Designing a minibinder against an AIG2-like protein from Acidobacteriota

A surface that mixes acidic, basic and hydrophobic side chains poses a chemical problem: a binder must cover the greasy parts without leaving the neighbouring charges buried and unpaired. The site considered here, formed largely by loops, lay on a gamma-glutamylcyclotransferase AIG2-like domain-containing protein from Acidobacteriota. All structures and binding outcomes below were computed predictions, and none was measured.

Target sequence, possibly one domain of the protein: MSSSKRATKGRKRYLFSYGTLLPRHAPPDIAPTVRRFRRVGRGFVRGKLYDLGEYPGAILSRGGPMVVGQVFELPDDPGVLTRLDDYEGFDPSRPQGSLFVRKRCLVRLHNGHKLACWIYTYNRPLGGARPLTGGNYPLTRNHKAR

Starting binder sequence: MNIKEMKLTAPLGSAGDIEKQKERLEKLRESYGEAAYRKQVTALILKFKNQVEDLKKADPDPNARYQYIVTRDDNGKFTIKPRKLKEGEQ

The two are predicted to dock like this:
């Protein structure tokens, strides 16, 4: 017999965060939303991570280095993605004019499991932005005099 | 004080005037106390540039001037509403 197709919908949504969308670091206007995330674990995606000064930006790539981040399960609240989009400067009606663009990605967890997640990818010219070759964005930055 | 609305004026096609307003907009973070405010200001400036490009395509008058009314709601989200200025209006 064929299995039921309609009674089992995947309602769980996941976010791969490599920047400031973290429970202890999210700014006040998004922190209440971020505090409702349930942490799944550390994860990795293929891409390049850049230091944009005040925040990082990742650009996905088919080959090359890895971006390190955290995977969260999003709360079952239909407004969560809208609030995250606003914070990240993503306009779904005008993706090419957005600061970040929300995309799907396949994240590899430390335990080998793979999850389909949302990710916010940087969508502006890089200029002279410095790549972060370790794929990790330090949340506290110390810098010697130049 | 409690600034929930401000008006910015830019000639059509003058992205530089919108960029000059960036410093004025960044001063709003002191009024609202947000540490990551710079990302939101950058997103707002991109909205300005996008609206200017759309208006350039829709308005054939190269001398058109627009006032942009910027508001911030209770959630901290900026909204931009353009209004075309009449000839001679400041």

The 90-residue binder met the target mainly through its second helix. Each design added mutations to the running best and was compared with it.

1. A35P with N50L was predicted to boost binding and became the running best. Binder Pro35 grazed target Glu54, where alanine had made no steady contact. Leu50 gave up asparagine's hydrogen bonds to target Arg94 and Gly97 but packed against both. Neither mutation could be credited alone.

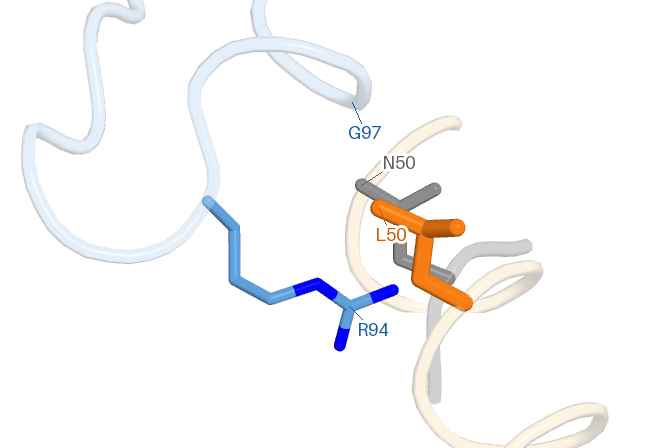
N50L beside target Arg94 and Gly97, with the old side chain gray, the new one orange and target residues blue. The close-ups each come from a single predicted structure, whose polar contacts are dashed; the text follows the consensus of the predictions, so the two can differ.

2. With L46E and K77Y, the modelled interaction got much weaker, and no reliable pose emerged. Binder Leu46 had rested on target Leu99 and Arg124, while Lys77, on a strand, had formed a salt bridge with target Asp86. Losing a hydrophobic contact and an ion pair together was the likely cost.

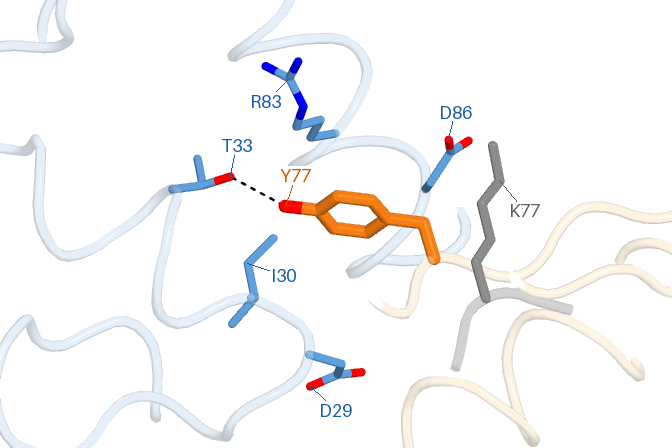
K77Y with target Asp29, Ile30, Thr33, Arg83 and Asp86.

3. The design carrying K39R and Q40A ranked far lower and could not be placed with confidence. Binder Lys39 had lain against target Tyr55, Leu99 and Phe100 while pairing with Glu88, and Gln40 had hydrogen-bonded to target Asp29. Arginine kept the charge, but its broader tip may have fitted poorly, or the lost glutamine may have mattered.

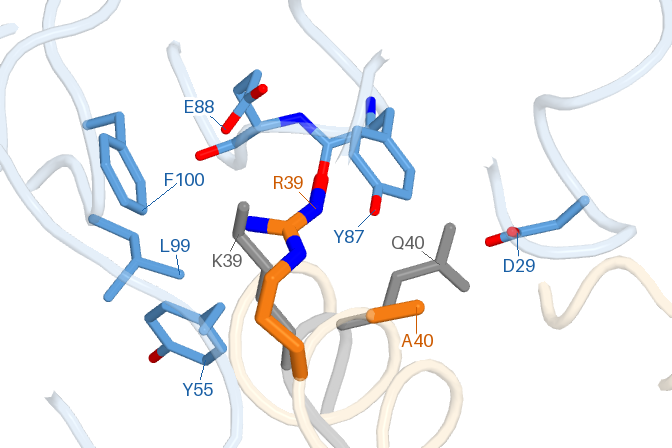
K39R and Q40A among target Asp29, Tyr55, Tyr87, Glu88, Leu99 and Phe100.

4. A43K and the reversion L50N strengthened the modelled interaction, giving a new running best. Binder Ala43 had only brushed target Gly89 and Leu99, whereas lysine packed on Tyr87 and Gly89 and hydrogen-bonded to the backbone of Asp86 and Tyr87. Asn50 again hydrogen-bonded to target Arg94 and the Gly97 backbone. These gains apparently outweighed the new closeness of binder Lys49 to the like-charged target Arg124.

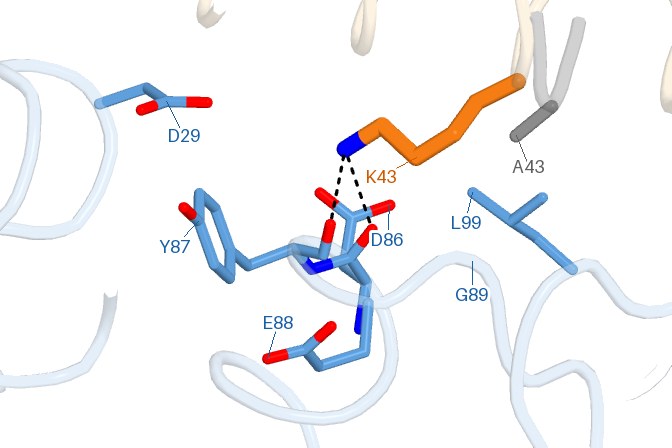
A43K with target Asp29, Asp86, Tyr87, Glu88, Gly89 and Leu99.

5. Combining K49M with N50D was predicted to diminish binding sharply. Binder Met49 removed the like-charge pairing with target Arg124 but made no steady contact. Asp50 formed a salt bridge with target Arg94, yet lost the hydrogen bond to the Gly97 backbone. Unlike asparagine, aspartate has no side-chain donor, which may have contributed.

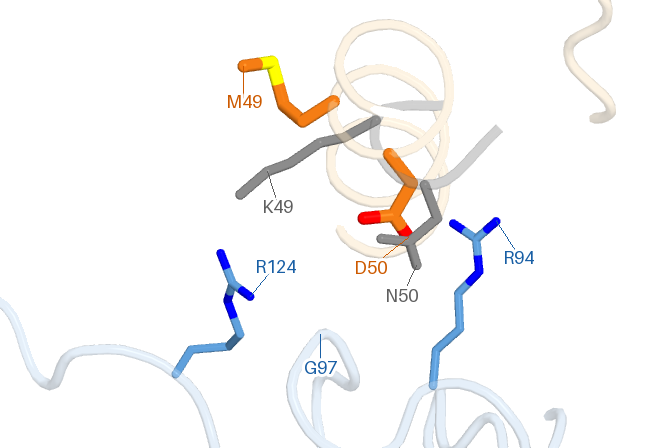
N50D and K49M near target Arg94, Gly97 and Arg124.

6. K39E together with K49N ranked far lower, without a trustworthy pose. Binder Lys39 had packed on target Tyr55 and paired with Glu88, so glutamate would have faced another acid there. That repulsion seemed a likelier cause than replacing Lys49 near target Arg124.

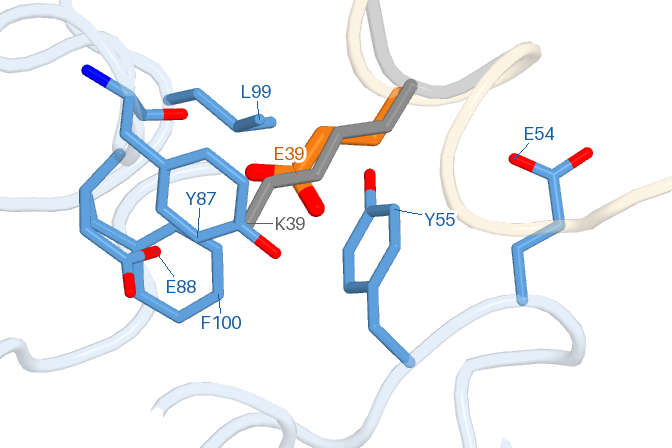
K39E, laid onto the earlier design's pose, with target Glu54, Tyr55, Tyr87, Glu88, Leu99 and Phe100.

7. After K39H and N50L, the modelled interaction was much weaker and the pose uncertain. Histidine is shorter than lysine and mostly neutral, a poor partner for target Glu88. Leucine could not make binder Asn50's hydrogen bonds, but it had been tolerated in design 1, so suspicion fell mainly on position 39.

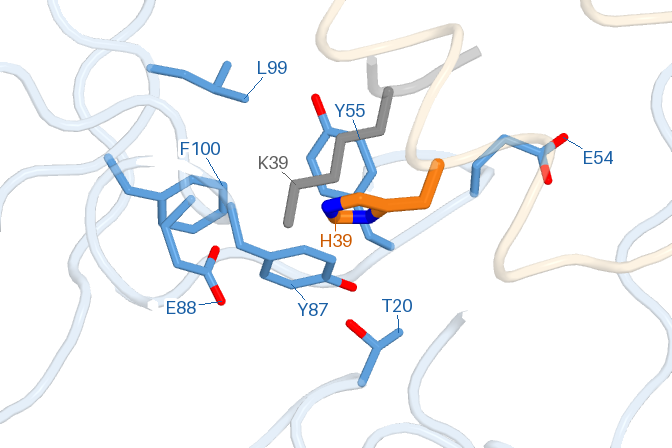
K39H amid target Thr20, Glu54, Tyr55, Tyr87, Glu88, Leu99 and Phe100.

8. G33K plus A36N ranked higher, and both were carried forward. Binder Asn36 kept alanine's packing on target Pro27 and added a hydrogen bond to Asp29, an acid well suited to an amide donor. Lys33, in a binder loop, just reached target Glu54, and binder Asn75 now packed on target Asp29.

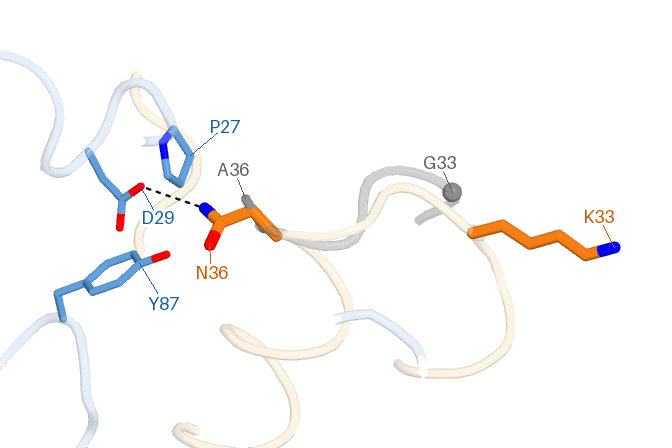
A36N and G33K with target Pro27, Asp29 and Tyr87.

9. The modelled interaction got weaker with K33E and E34D. Both binder positions lost their light touch on target Glu54, and Asn36 lost its hydrogen bond to target Asp29. Binder Arg29 gained a salt bridge to target Glu54, but the loop's added negative charge probably suited this acidic neighbourhood poorly.

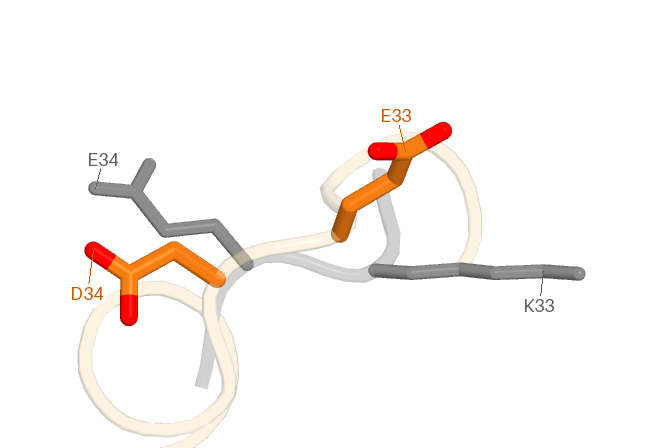
K33E and E34D, with no target residue close enough to be drawn.

10. R38A paired with T42I was predicted to diminish binding greatly. Binder Ala38 still packed on target Glu54, and Ile42 skimmed target Tyr55 and Leu99 as threonine had. The hydrogen bond from binder Asn36 to target Asp29 disappeared. Removing a positive charge beside Glu54 may have hurt, but the contacts did not explain so large a drop.

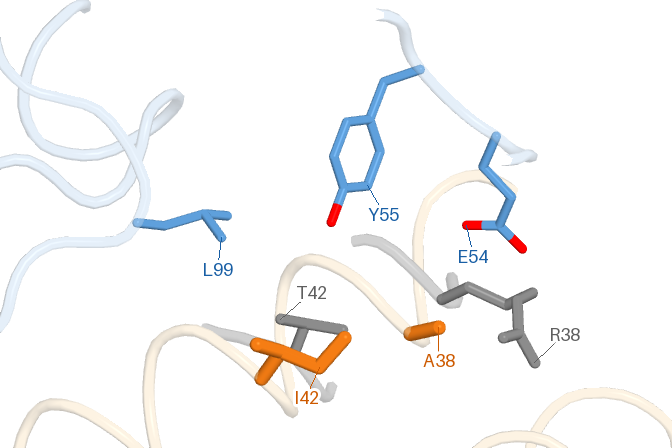
R38A and T42I beside target Glu54, Tyr55 and Leu99.

11. A design with K47H and D54I ranked lower. Binder Ile54 packed against target Arg94 but could not replace aspartate's salt bridge, and His47 lost lysine's faint contact with target Asp86. Both mutations removed a charge that had complemented the target.

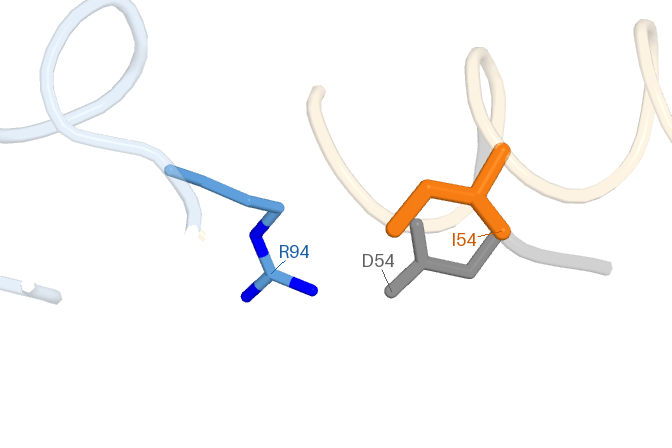
D54I next to target Arg94.

12. P35S and E53K weakened the modelled interaction. Binder Ser35 packed more closely on target Glu54 than proline had, while Lys53 only grazed target Arg94, with which glutamate had formed a salt bridge. The charge reversal was the more plausible culprit.

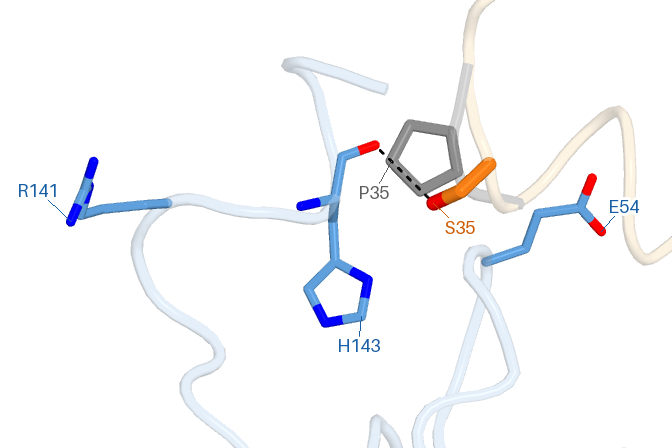
P35S with target Glu54, Arg141 and His143.

13. Q40R with N50E was predicted to diminish binding. Binder Arg40 replaced a hydrogen bond to target Asp29 with a salt bridge, and Glu50 formed another with target Arg94. However, asparagine's hydrogen bonds, including that to the target Gly97 backbone, were gone. As in design 5, an added ion pair was no guarantee of a better prediction.

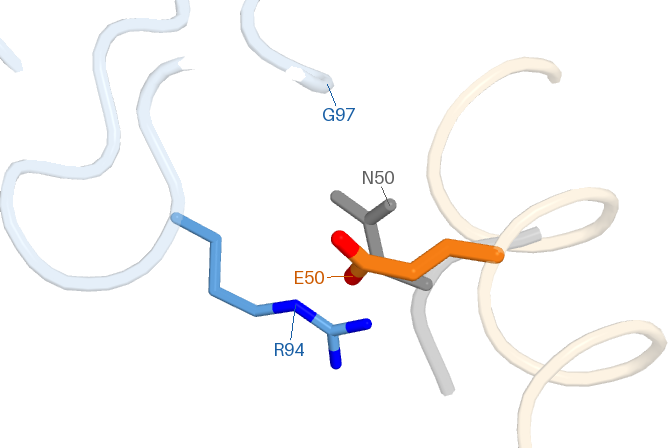
N50E beside target Arg94 and Gly97.

14. The pair P35K and L46Q ranked far lower and yielded no dependable pose. Binder Pro35 had made only marginal contact with target Glu54, whereas Leu46 had packed on target Leu99 and Arg124. A polar amide was probably a poor cover for that hydrophobic spot.

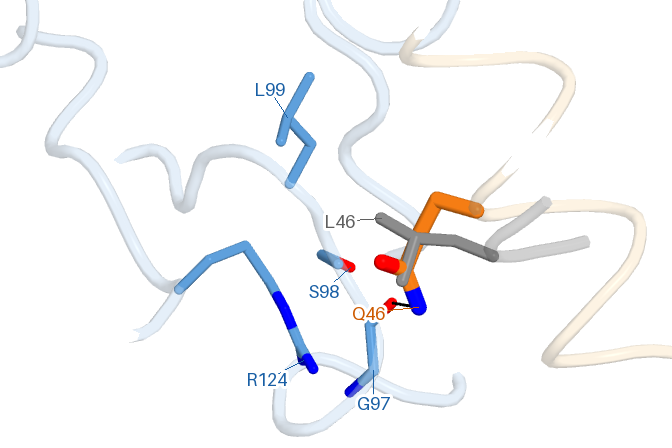
L46Q with target Gly97, Ser98, Leu99 and Arg124.

15. With Y37D and K43I, the modelled interaction got stronger, and this became the running best. Binder Ile43 traded lysine's backbone hydrogen bonds for packing on target Glu88, Gly89 and Leu99. Binder Gln40 switched from target Asp29 to the backbone of Tyr87, perhaps replacing a bond lysine had supplied, and Lys77 packed on target Asp86 again. Position 37 had no steady contact before or after, though an indirect effect remained possible.

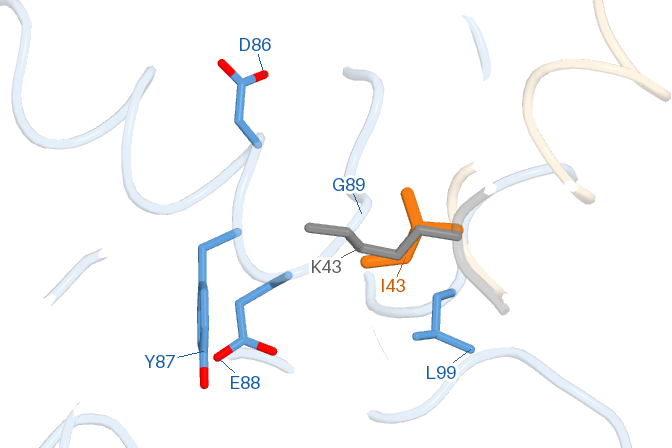
K43I among target Asp86, Tyr87, Glu88, Gly89 and Leu99.

16. P11Q and E34S left predicted binding about the same and were not kept. Neither binder position, one in a strand and one in a loop, held a steady target contact with either side chain.

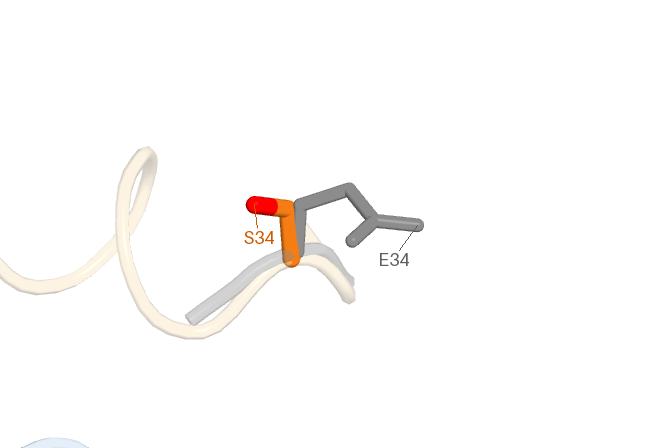
E34S, with no target residue near enough to be drawn.

17. P35K combined with R38S ranked lower. Binder Lys35 lost proline's packing on target Glu54, and Ser38 offered that acid hydrogen bonds in place of arginine's salt bridge. Binder Asn36 left target Pro27 and Asp29 for Glu54, suggesting that this end of the helix had shifted.

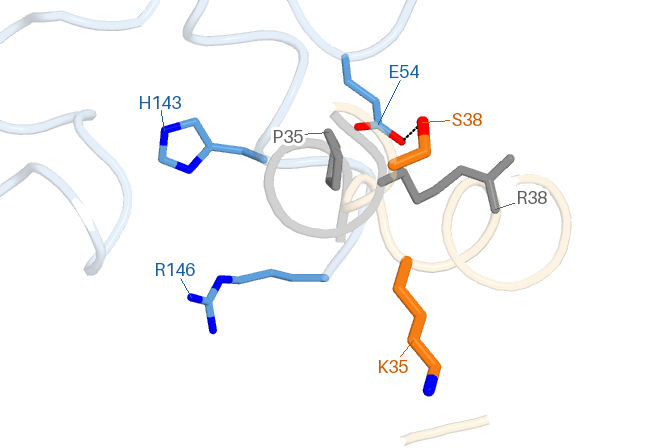
R38S and P35K with target Glu54, His143 and Arg146.

18. L46E with N75Y was predicted to diminish binding. Binder Glu46 gained a salt bridge to target Arg124 but lost leucine's packing on Leu99, and Asn50 lost its bond to the target Gly97 backbone. In a binder loop, Tyr75 packed on target Pro32 and made a backbone hydrogen bond with Asp29, where asparagine had made only light contact. These gains apparently fell short of the losses.

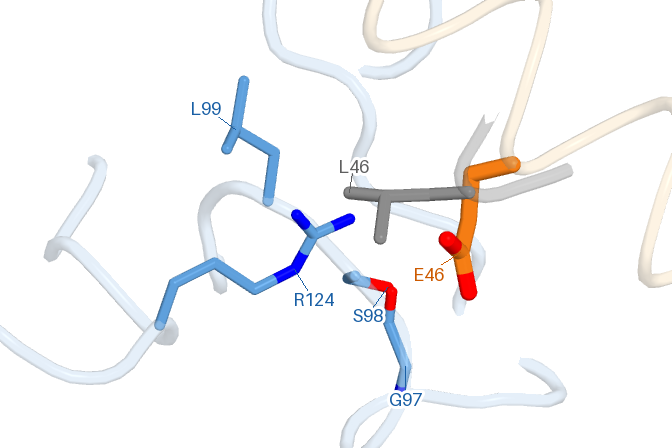
L46E near target Gly97, Ser98, Leu99 and Arg124.

The overall best was design 15, which differed from the start by G33K, A35P, A36N, Y37D and A43I. It ranked far higher than the starting binder, with a confidently predicted interface.

Final binder sequence: MNIKEMKLTAPLGSAGDIEKQKERLEKLRESYKEPNDRKQVTILILKFKNQVEDLKKADPDPNARYQYIVTRDDNGKFTIKPRKLKEGEQ

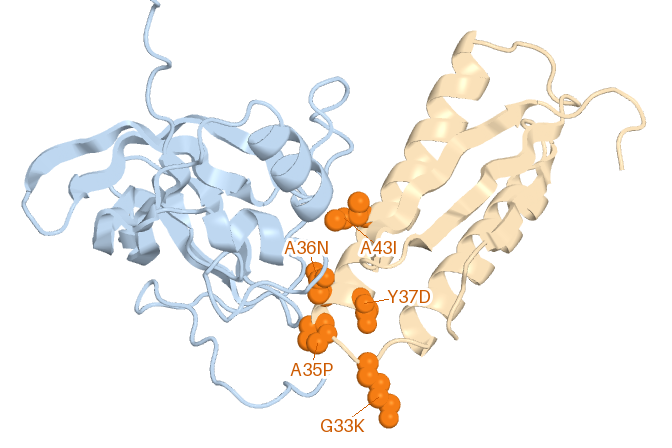
The final complex, with the target pale blue, the binder pale orange and side chains that differ from the start as orange spheres.

Because mutations came in pairs, the preferences of single positions remained inferences. The predictions favored a binder helix with a hydrophobic middle, Ile43 and Leu46 covering target Leu99, flanked by matched charges. On one side, binder Lys39 paired with target Glu88 while packing on Tyr55 and Leu99, and Arg38 paired with target Glu54. On the other, binder Glu53 and Asp54 engaged target Arg94. Outside the helix, binder Lys77 paired with target Asp86.

Neutral amides suited the remaining polar sites: binder Asn36 at target Pro27 and Asp29, Gln40 at the Tyr87 backbone, and Asn50 at Arg94 and the Gly97 backbone, where leucine was also tolerated. The predictions argued against replacing binder Lys39, even with arginine, shortening Arg38, putting a polar residue at 46 or an acid at 50, and removing the acids that faced target Arg94.